Mutational analysis of a minibinder against a clostridial PH domain-containing protein

The binder covers a surface made mostly of β-strands, together with a loop and part of a helix, where aromatic side chains lie among charged and polar ones. This surface belongs to the target, a PH domain-containing protein from Clostridia.

Target sequence, which may be one domain of the protein: MKIWARVRKNNKTTEQDVVEIPQKDASEVEDWHEALCELCSKLNLSRPVILDKHVNELLRFSHTVFRPDDFMEQVTFDRLEVELF

Starting binder, 94 residues: SAAALAILLDLLERLSGLVAQDIEDPEGERRVMGEINEELKAALARLKALGLSEAEQYEEKEPLFAARREAMYAVRRKVKRAKRRRGEPSDDDQ

Backbone model:
């Protein structure tokens, strides 16, 4: 399964990347912090706090959004968008 | 590009057909979500085959993913409406 992440600011994508993970779908992922680790590193970001709503959105809709309040550090972007495919 | 637009329009037509099905329960929802994902994968493969630059490819991917997102939300709305018609409690897993 591939994970596509986009950092959005002022309705523009400022950074983005894709990684592949061995799980075939979102239901096989046991730890989303681990699954997003490589992407966050490539984007030079700390990992966001991952809530049940984010996991449910990934399971149900193959996407979620992390907002600045989901990060332990202050961030300058508007959101981190995540898509599975 | 005209080729990328054709891919998007074909995807939109295919997803419209999937969303039009009778989708009233979690099993039907899961099946149609899977079908939506397969259509997206096919569209992405067609887009990749165009040989676009990396920047162009990223721009042309966004509307394909937006189409998936809108189709999936439409499916979810149909299931929620069907639950209300049966008198079942709303199960919003947000």
């Amino acid at each position: 399964m591939k994970i596509w992440a986009r950092v959005r600011k002022n309705n523009k994508t400022t950074e983005q990347d894709v990684v592949e993970i061995p799980q075939k779908d979102a239901s096989e992922v046991e730890d989303w912090h681990e699954a997003l680790c490589e992407l966050c590193s490539k984007l030079n970001l700390s990992r966001p706090v991952i809530l049940d709503k984010h996991v449910n959105e990934l399971l149900r809709f193959s996407h979620t959004v992390f907002r600045p309040d989901d990060f332990m550090e202050q961030v300058t972007f508007d959101r981190l968008e995540v898509e599975l495919f | 590009s005209a080729a990328a637009l054709a891919i998007l329009l074909d995807l939109l037509e295919r997803l419209s057909g999937l969303v039009a099905q009778d989708i009233e329960d979690p099993e039907g929802e899961r099946r149609v979500m899977g079908e939506i994902n397969e259509e997206l994968k096919a569209a992405l493969a067609r887009l990749k085959a165009l040989g676009l630059s990396e920047a162009e490819q990223y721009e042309e991917k966004e509307p394909l993913f937006a189409a998936r997102r809108e189709a999936m939300y439409a499916v979810r709305r149909k299931v929620k409406r069907a639950k209300r018609r049966r008198g079942e409690p709303s199960d919003d897993d947000q």

The binder meets the target with its second and third helices. Each variant is made from, and compared with, the best design so far, called the template. All structures and effects on binding are computed predictions, not measurements.

1. The first variant combines E62Q and Y73T in helix 3. Binder E62 forms salt bridges with target R6 and R8, while Y73 lies against target F61 and H63 and hydrogen-bonds to the latter. Predicted recognition of the target is poorer, and the starting design remains the template. The variant cannot be placed reliably on the target. Lost charge pairing, lost aromatic packing or both could be responsible.

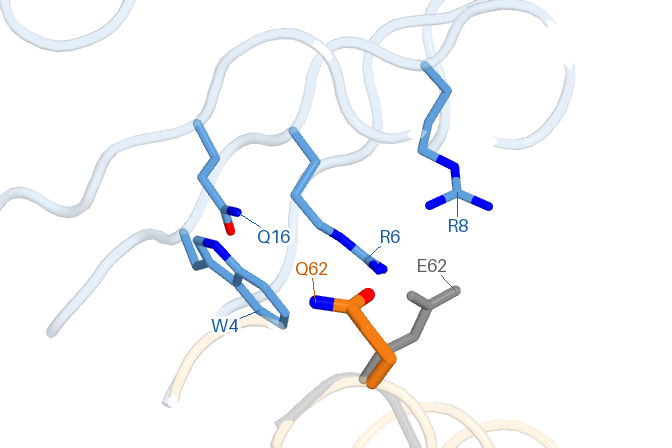
E62Q overlaid on the template's pose, with the old side chain in gray, the new one in orange, and target W4, R6, R8 and Q16 in blue. Here and below, any dashes link polar atoms that lie close in one sampled model; the text goes by what most predictions agree on, which may be fewer bonds.

2. R76A shortens a helix 3 arginine that touches target R60 and F61. Predicted binding rises sharply, and the variant becomes the template. A76 still touches F61, and binder Y58 gains contact with target W4. The likely benefit is relief of repulsion, since the old arginine holds its positive charge close to that of R60.

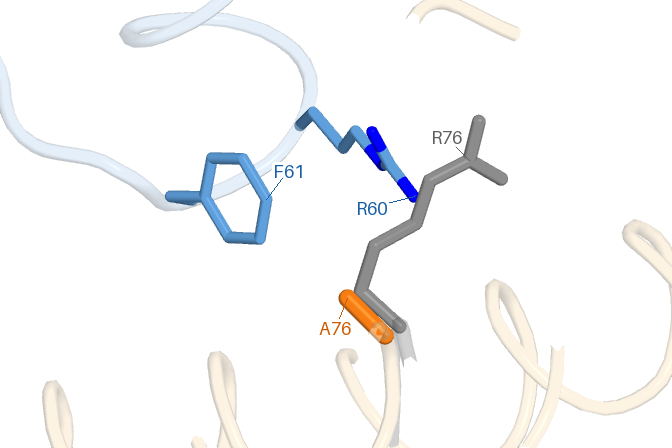
R76A beside target R60 and F61.

3. E54K and R69Q both alter helix 3. Binder E54 has no steady partner, whereas R69 touches target H63 and pairs with target E83, close to the like-charged target R6. Relative to the template, the pair is predicted to favor complex formation, and both mutations are carried forward. K54 makes no steady contact, Q69 touches and hydrogen-bonds to H63, and binder Y73 gains packing against H63. Less positive charge near R6 might offset the lost salt bridge, but neither mutation can be credited alone.

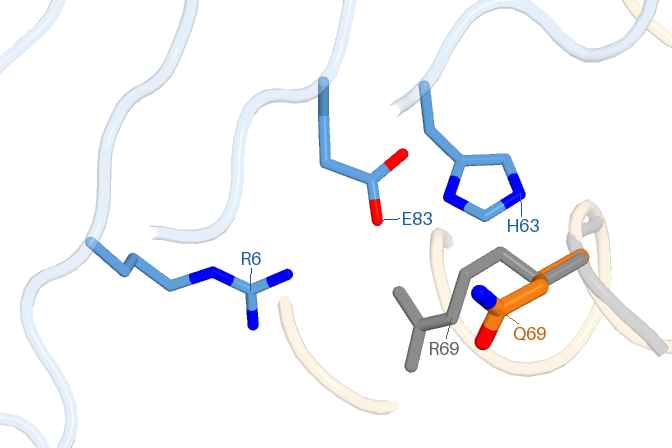
R69Q with target R6, H63 and E83.

4. F65M and M72K replace two hydrophobic residues of helix 3. Binder F65 rests against target W4, E83 and F85, and M72 against target F61. In this variant, modelled recognition is much poorer, so the template stands. Both new side chains keep those neighbors, and hydrogen bonds form from K72 to target S62 and from binder Q69 to E83. However, binder N37 loses its bond to S62, binder Y58 leaves W4, and binder K61 shifts from W4 to F85. Losing a flat ring or placing a charge beside F61 may degrade the fit.

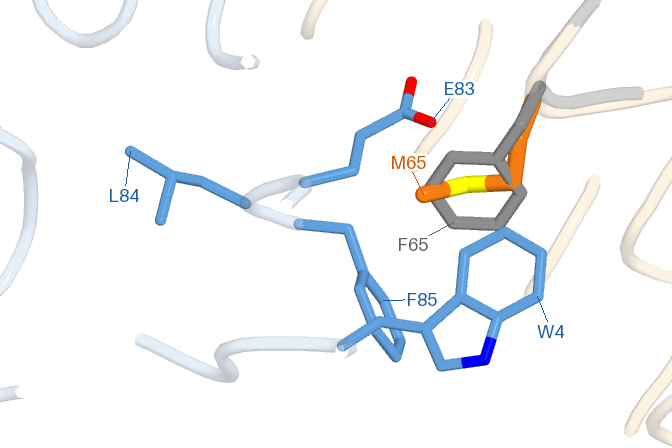
F65M among target W4, E83, L84 and F85.

5. Q94N changes the binder's last residue, which lies in a loop and has no lasting contact with the target. Computed binding stays level, and the mutation is not kept. N94 also finds no partner, which probably explains the result. Binder Y73 loses its packing against target H63 at no evident cost.

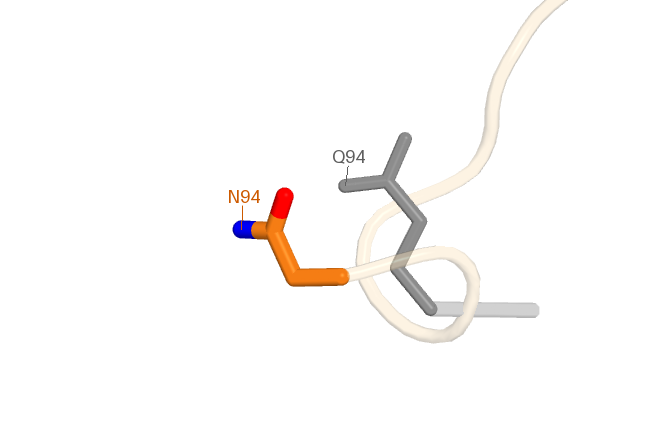
Q94N, with no target residue near enough to draw.

6. E29A is paired with R68P. Binder E29, in helix 2, forms a salt bridge with target R60. Binder R68, in helix 3, forms one with target E83 and hydrogen-bonds to the backbone of target S62 and L84. The mutations are predicted to disfavor complex formation strongly and are discarded. No dependable binding geometry emerges. Neither new residue can supply the old polar contacts, and proline may also distort the helix.

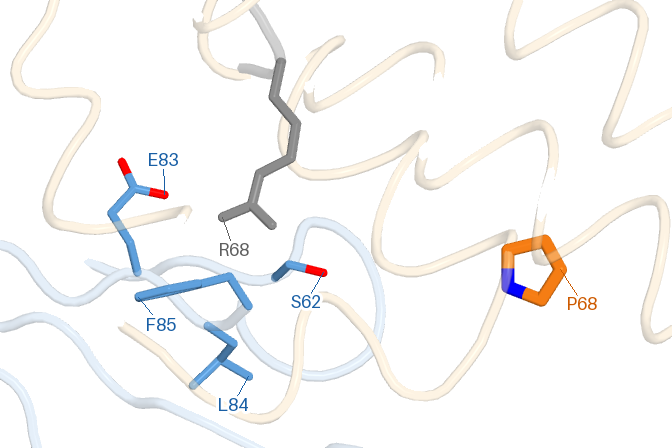
R68P overlaid on the template's pose, near target S62, E83, L84 and F85.

7. F65Y and R68Y put tyrosines in place of the ring that touches target W4 and F85 and the arginine that holds the target backbone and E83. Recognition is expected to be far poorer, and the template is unchanged. The modelled complex is too uncertain to show new contacts. Tyrosine lacks arginine's charge and its several hydrogen-bond donors, and an added hydroxyl at position 65 may fit badly, but the two effects cannot be separated.

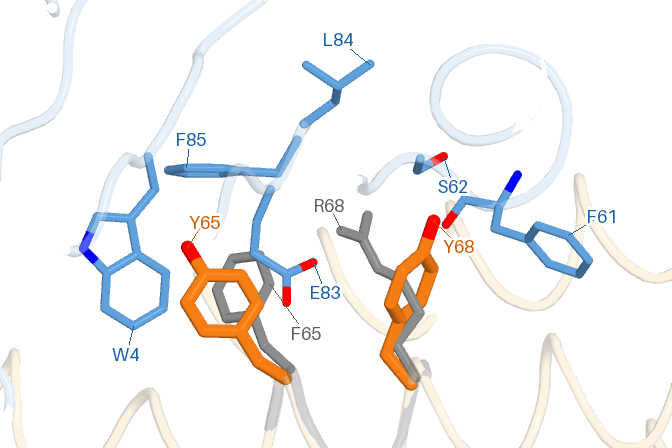
F65Y and R68Y overlaid on the template's pose, with target W4, F61, S62, E83, L84 and F85.

8. E29R reverses the charge of the binder residue that pairs with target R60. Predicted binding drops steeply, and E29 is retained. The variant has no well-defined position on the target. A reasonable inference is that the salt bridge matters, and that facing arginines add repulsion to its loss.

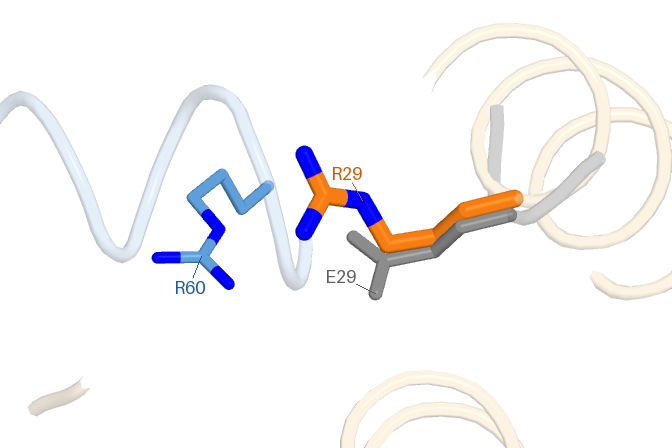
E29R and target R60.

9. N37H and L44F enlarge two residues of helix 2. Binder N37 hydrogen-bonds to target S62, and L44 touches target F85. Compared with the template, the pair is computed to hinder complex formation greatly and is set aside. H37 and F44 both lie against F85, the bond to S62 is gone, and binder Y73 loses contact with target H63. The missing bond to S62 or crowding around F85 could account for the decline.

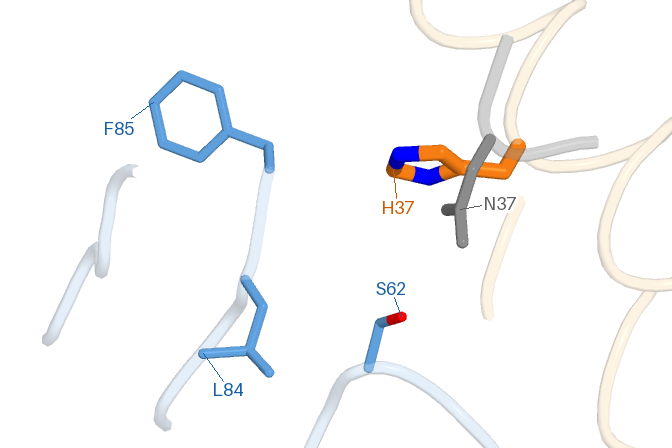
N37H near target S62, L84 and F85.

10. R68V changes only the arginine that engages target E83 and the backbone of target S62 and L84. Predicted recognition is much poorer, so R68 stays. No reliable arrangement of the complex is found. Valine is short, nonpolar and a poor helix former, and the result suggests that this position needs arginine's reach, charge and hydrogen bonds.

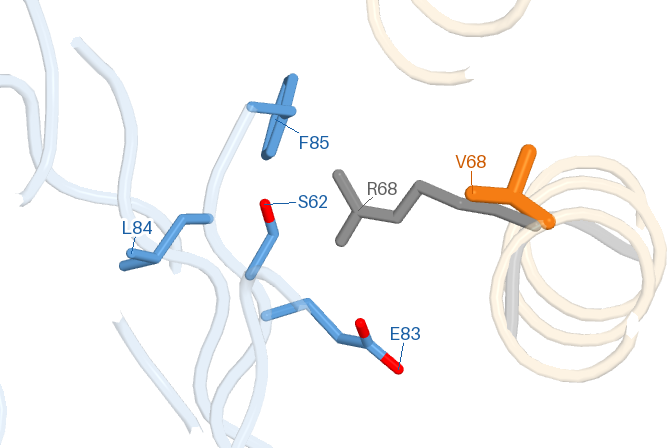
R68V overlaid on the template's pose, beside target S62, E83, L84 and F85.

11. E29H substitutes a largely neutral side chain for the partner of target R60. Modelled binding falls sharply, and the template is kept. H29 makes no steady contact, and binder Y73 parts from target H63. Since histidine and arginine both fare badly here, losing the attraction to R60 seems costly even without added repulsion.

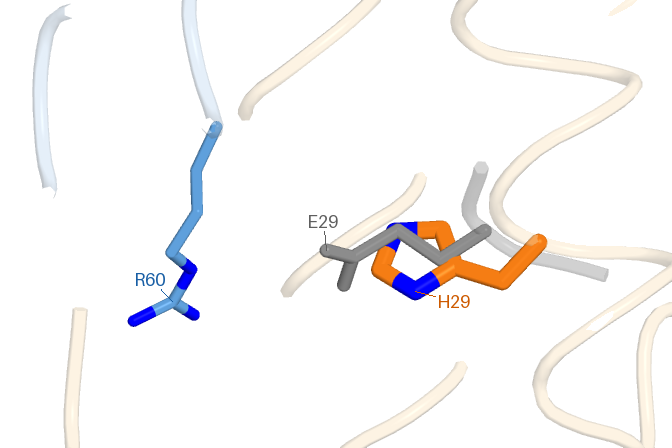
E29H and target R60.

12. K61M replaces a helix 3 lysine that leans on target W4. The mutation is predicted to favor complex formation and joins the template. M61 touches both W4 and target F85, so an uncharged, flexible chain probably suits these rings better. The gain comes even though binder K48 now approaches the like-charged target K2 and binder Y73 loses its contacts with target H63, which therefore appear dispensable.

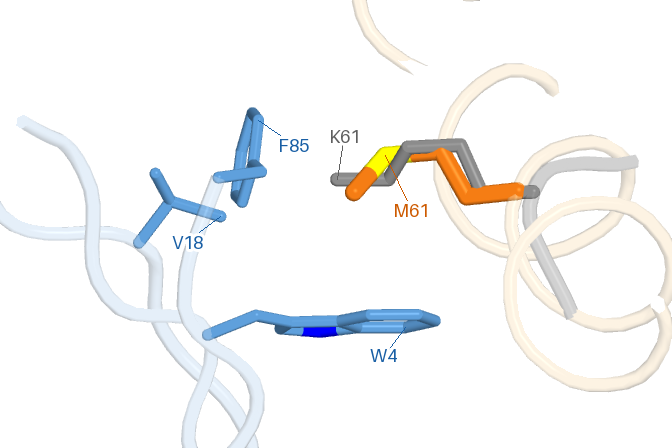
K61M with target W4, V18 and F85.

13. L44F is now combined with the reversion K54E. Binder L44 contacts target F85, and K54 only grazes target D17. Predicted recognition is intact but no better, and neither mutation is adopted. F44 keeps the F85 contact, E54 has no steady partner, and binder K48 is no longer close to target K2. Unless their effects cancel, both positions are tolerant, which points to N37H as the likelier liability in variant 9.

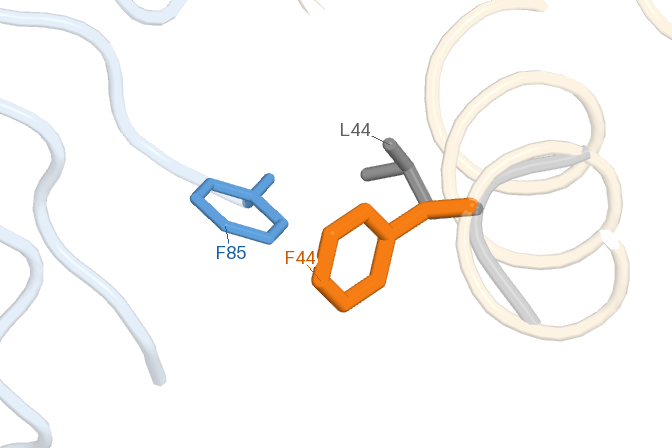
L44F beside target F85.

14. Y58N removes a helix 3 ring that spans target W4, Q16 and V18. Computed binding drops, and Y58 is retained. Of these partners N58 keeps only Q16, to which it hydrogen-bonds, while binder E62 gains a bond to target T13. The new polar contacts apparently fail to replace the ring's broad packing.

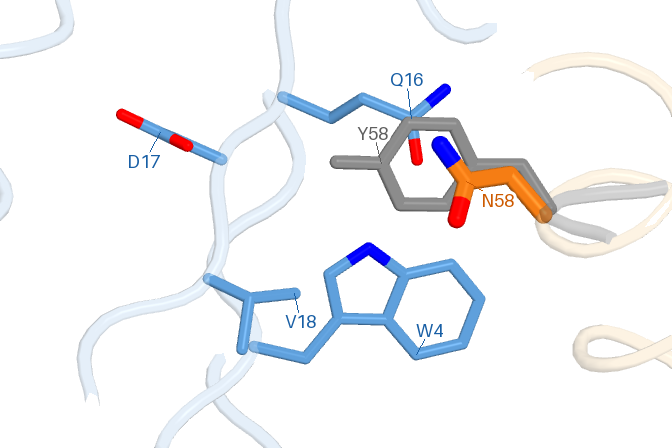
Y58N with target W4, Q16, D17 and V18.

15. Q69R restores the original arginine where glutamine now simply rests on target H63. The reversion is predicted to leave complex formation essentially unaffected, and the template keeps Q69. R69 touches H63 and again pairs with target E83 close to target R6. Attraction and repulsion may roughly balance. With reversions at both 54 and 69 tolerated in this template, the contacts leave the gain in variant 3 unexplained.

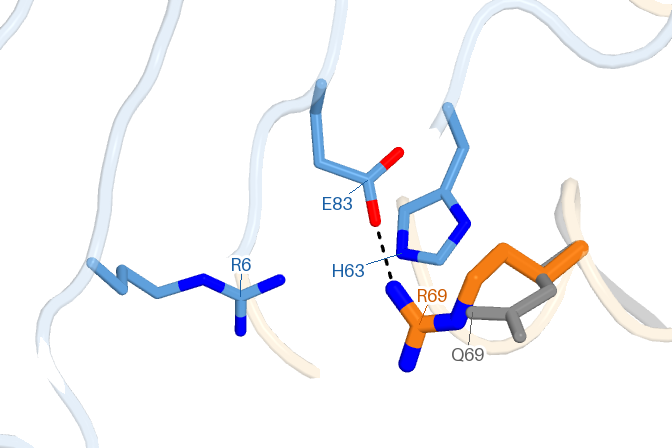
Q69R with target R6, H63 and E83.

16. M61R exchanges the methionine that touches target W4 and F85 for arginine. In this variant, recognition is predicted to be poorer, and M61 remains. R61 contacts W4 but not F85, as lysine does in the earlier template. Both basic residues rank below methionine, consistent with a preference for nonpolar packing across the two rings.

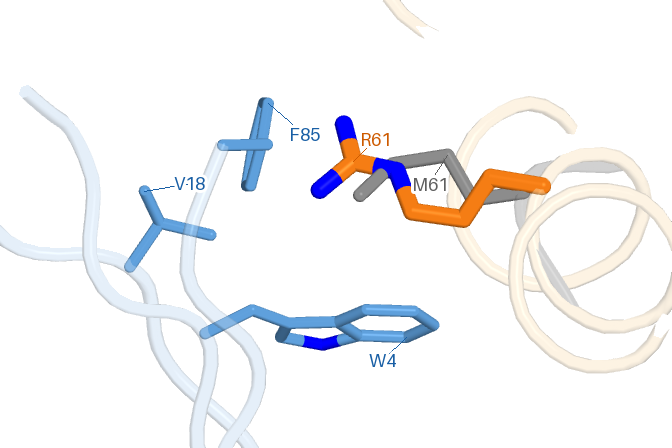
M61R with target W4, V18 and F85.

The best design overall is variant 12, which carries E54K, K61M, R69Q and R76A. It is predicted to bind far better than the starting design, and its interface is modelled with confidence.

Final binder: SAAALAILLDLLERLSGLVAQDIEDPEGERRVMGEINEELKAALARLKALGLSKAEQYEEMEPLFAARQEAMYAVARKVKRAKRRRGEPSDDDQ

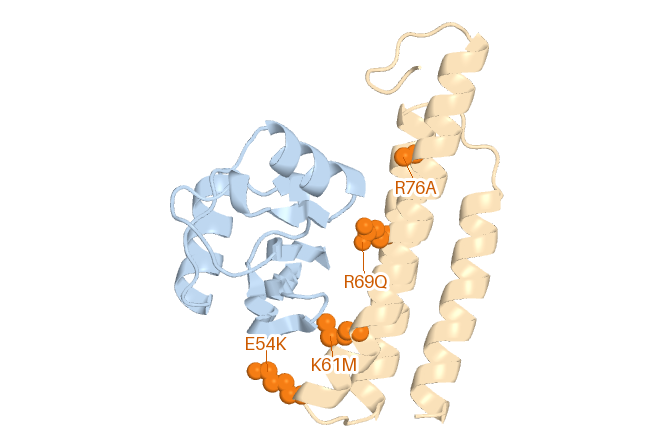
The final complex, with the target in pale blue, the binder in pale orange, and side chains that differ from the start as orange spheres.

Against this target, the predictions favor hydrophobic packing combined with well-matched polar contacts. Binder Y58, M61 and F65 cover target W4, and the last two also reach target F85. Position 58 favors an aromatic ring and position 61 a nonpolar chain. Binder M33, M72, Y73 and A76 surround target F61, with a small, neutral residue much preferred to arginine at 76.

The clearest polar preferences are an acid at binder position 29, facing target R60, and arginine at 68, engaging target E83 and the nearby backbone. Binder N37, E62, F65, M72 and Y73 also seem worth keeping, although the evidence for each comes only from double mutations. Binder positions 44, 54, 69 and 94 appear to accept the alternatives tried. The predictions argue against positive charge near target R60 or at binder position 61, against trading the ring at 58 for a small polar group, and above all against giving up the contacts of binder E29 or R68.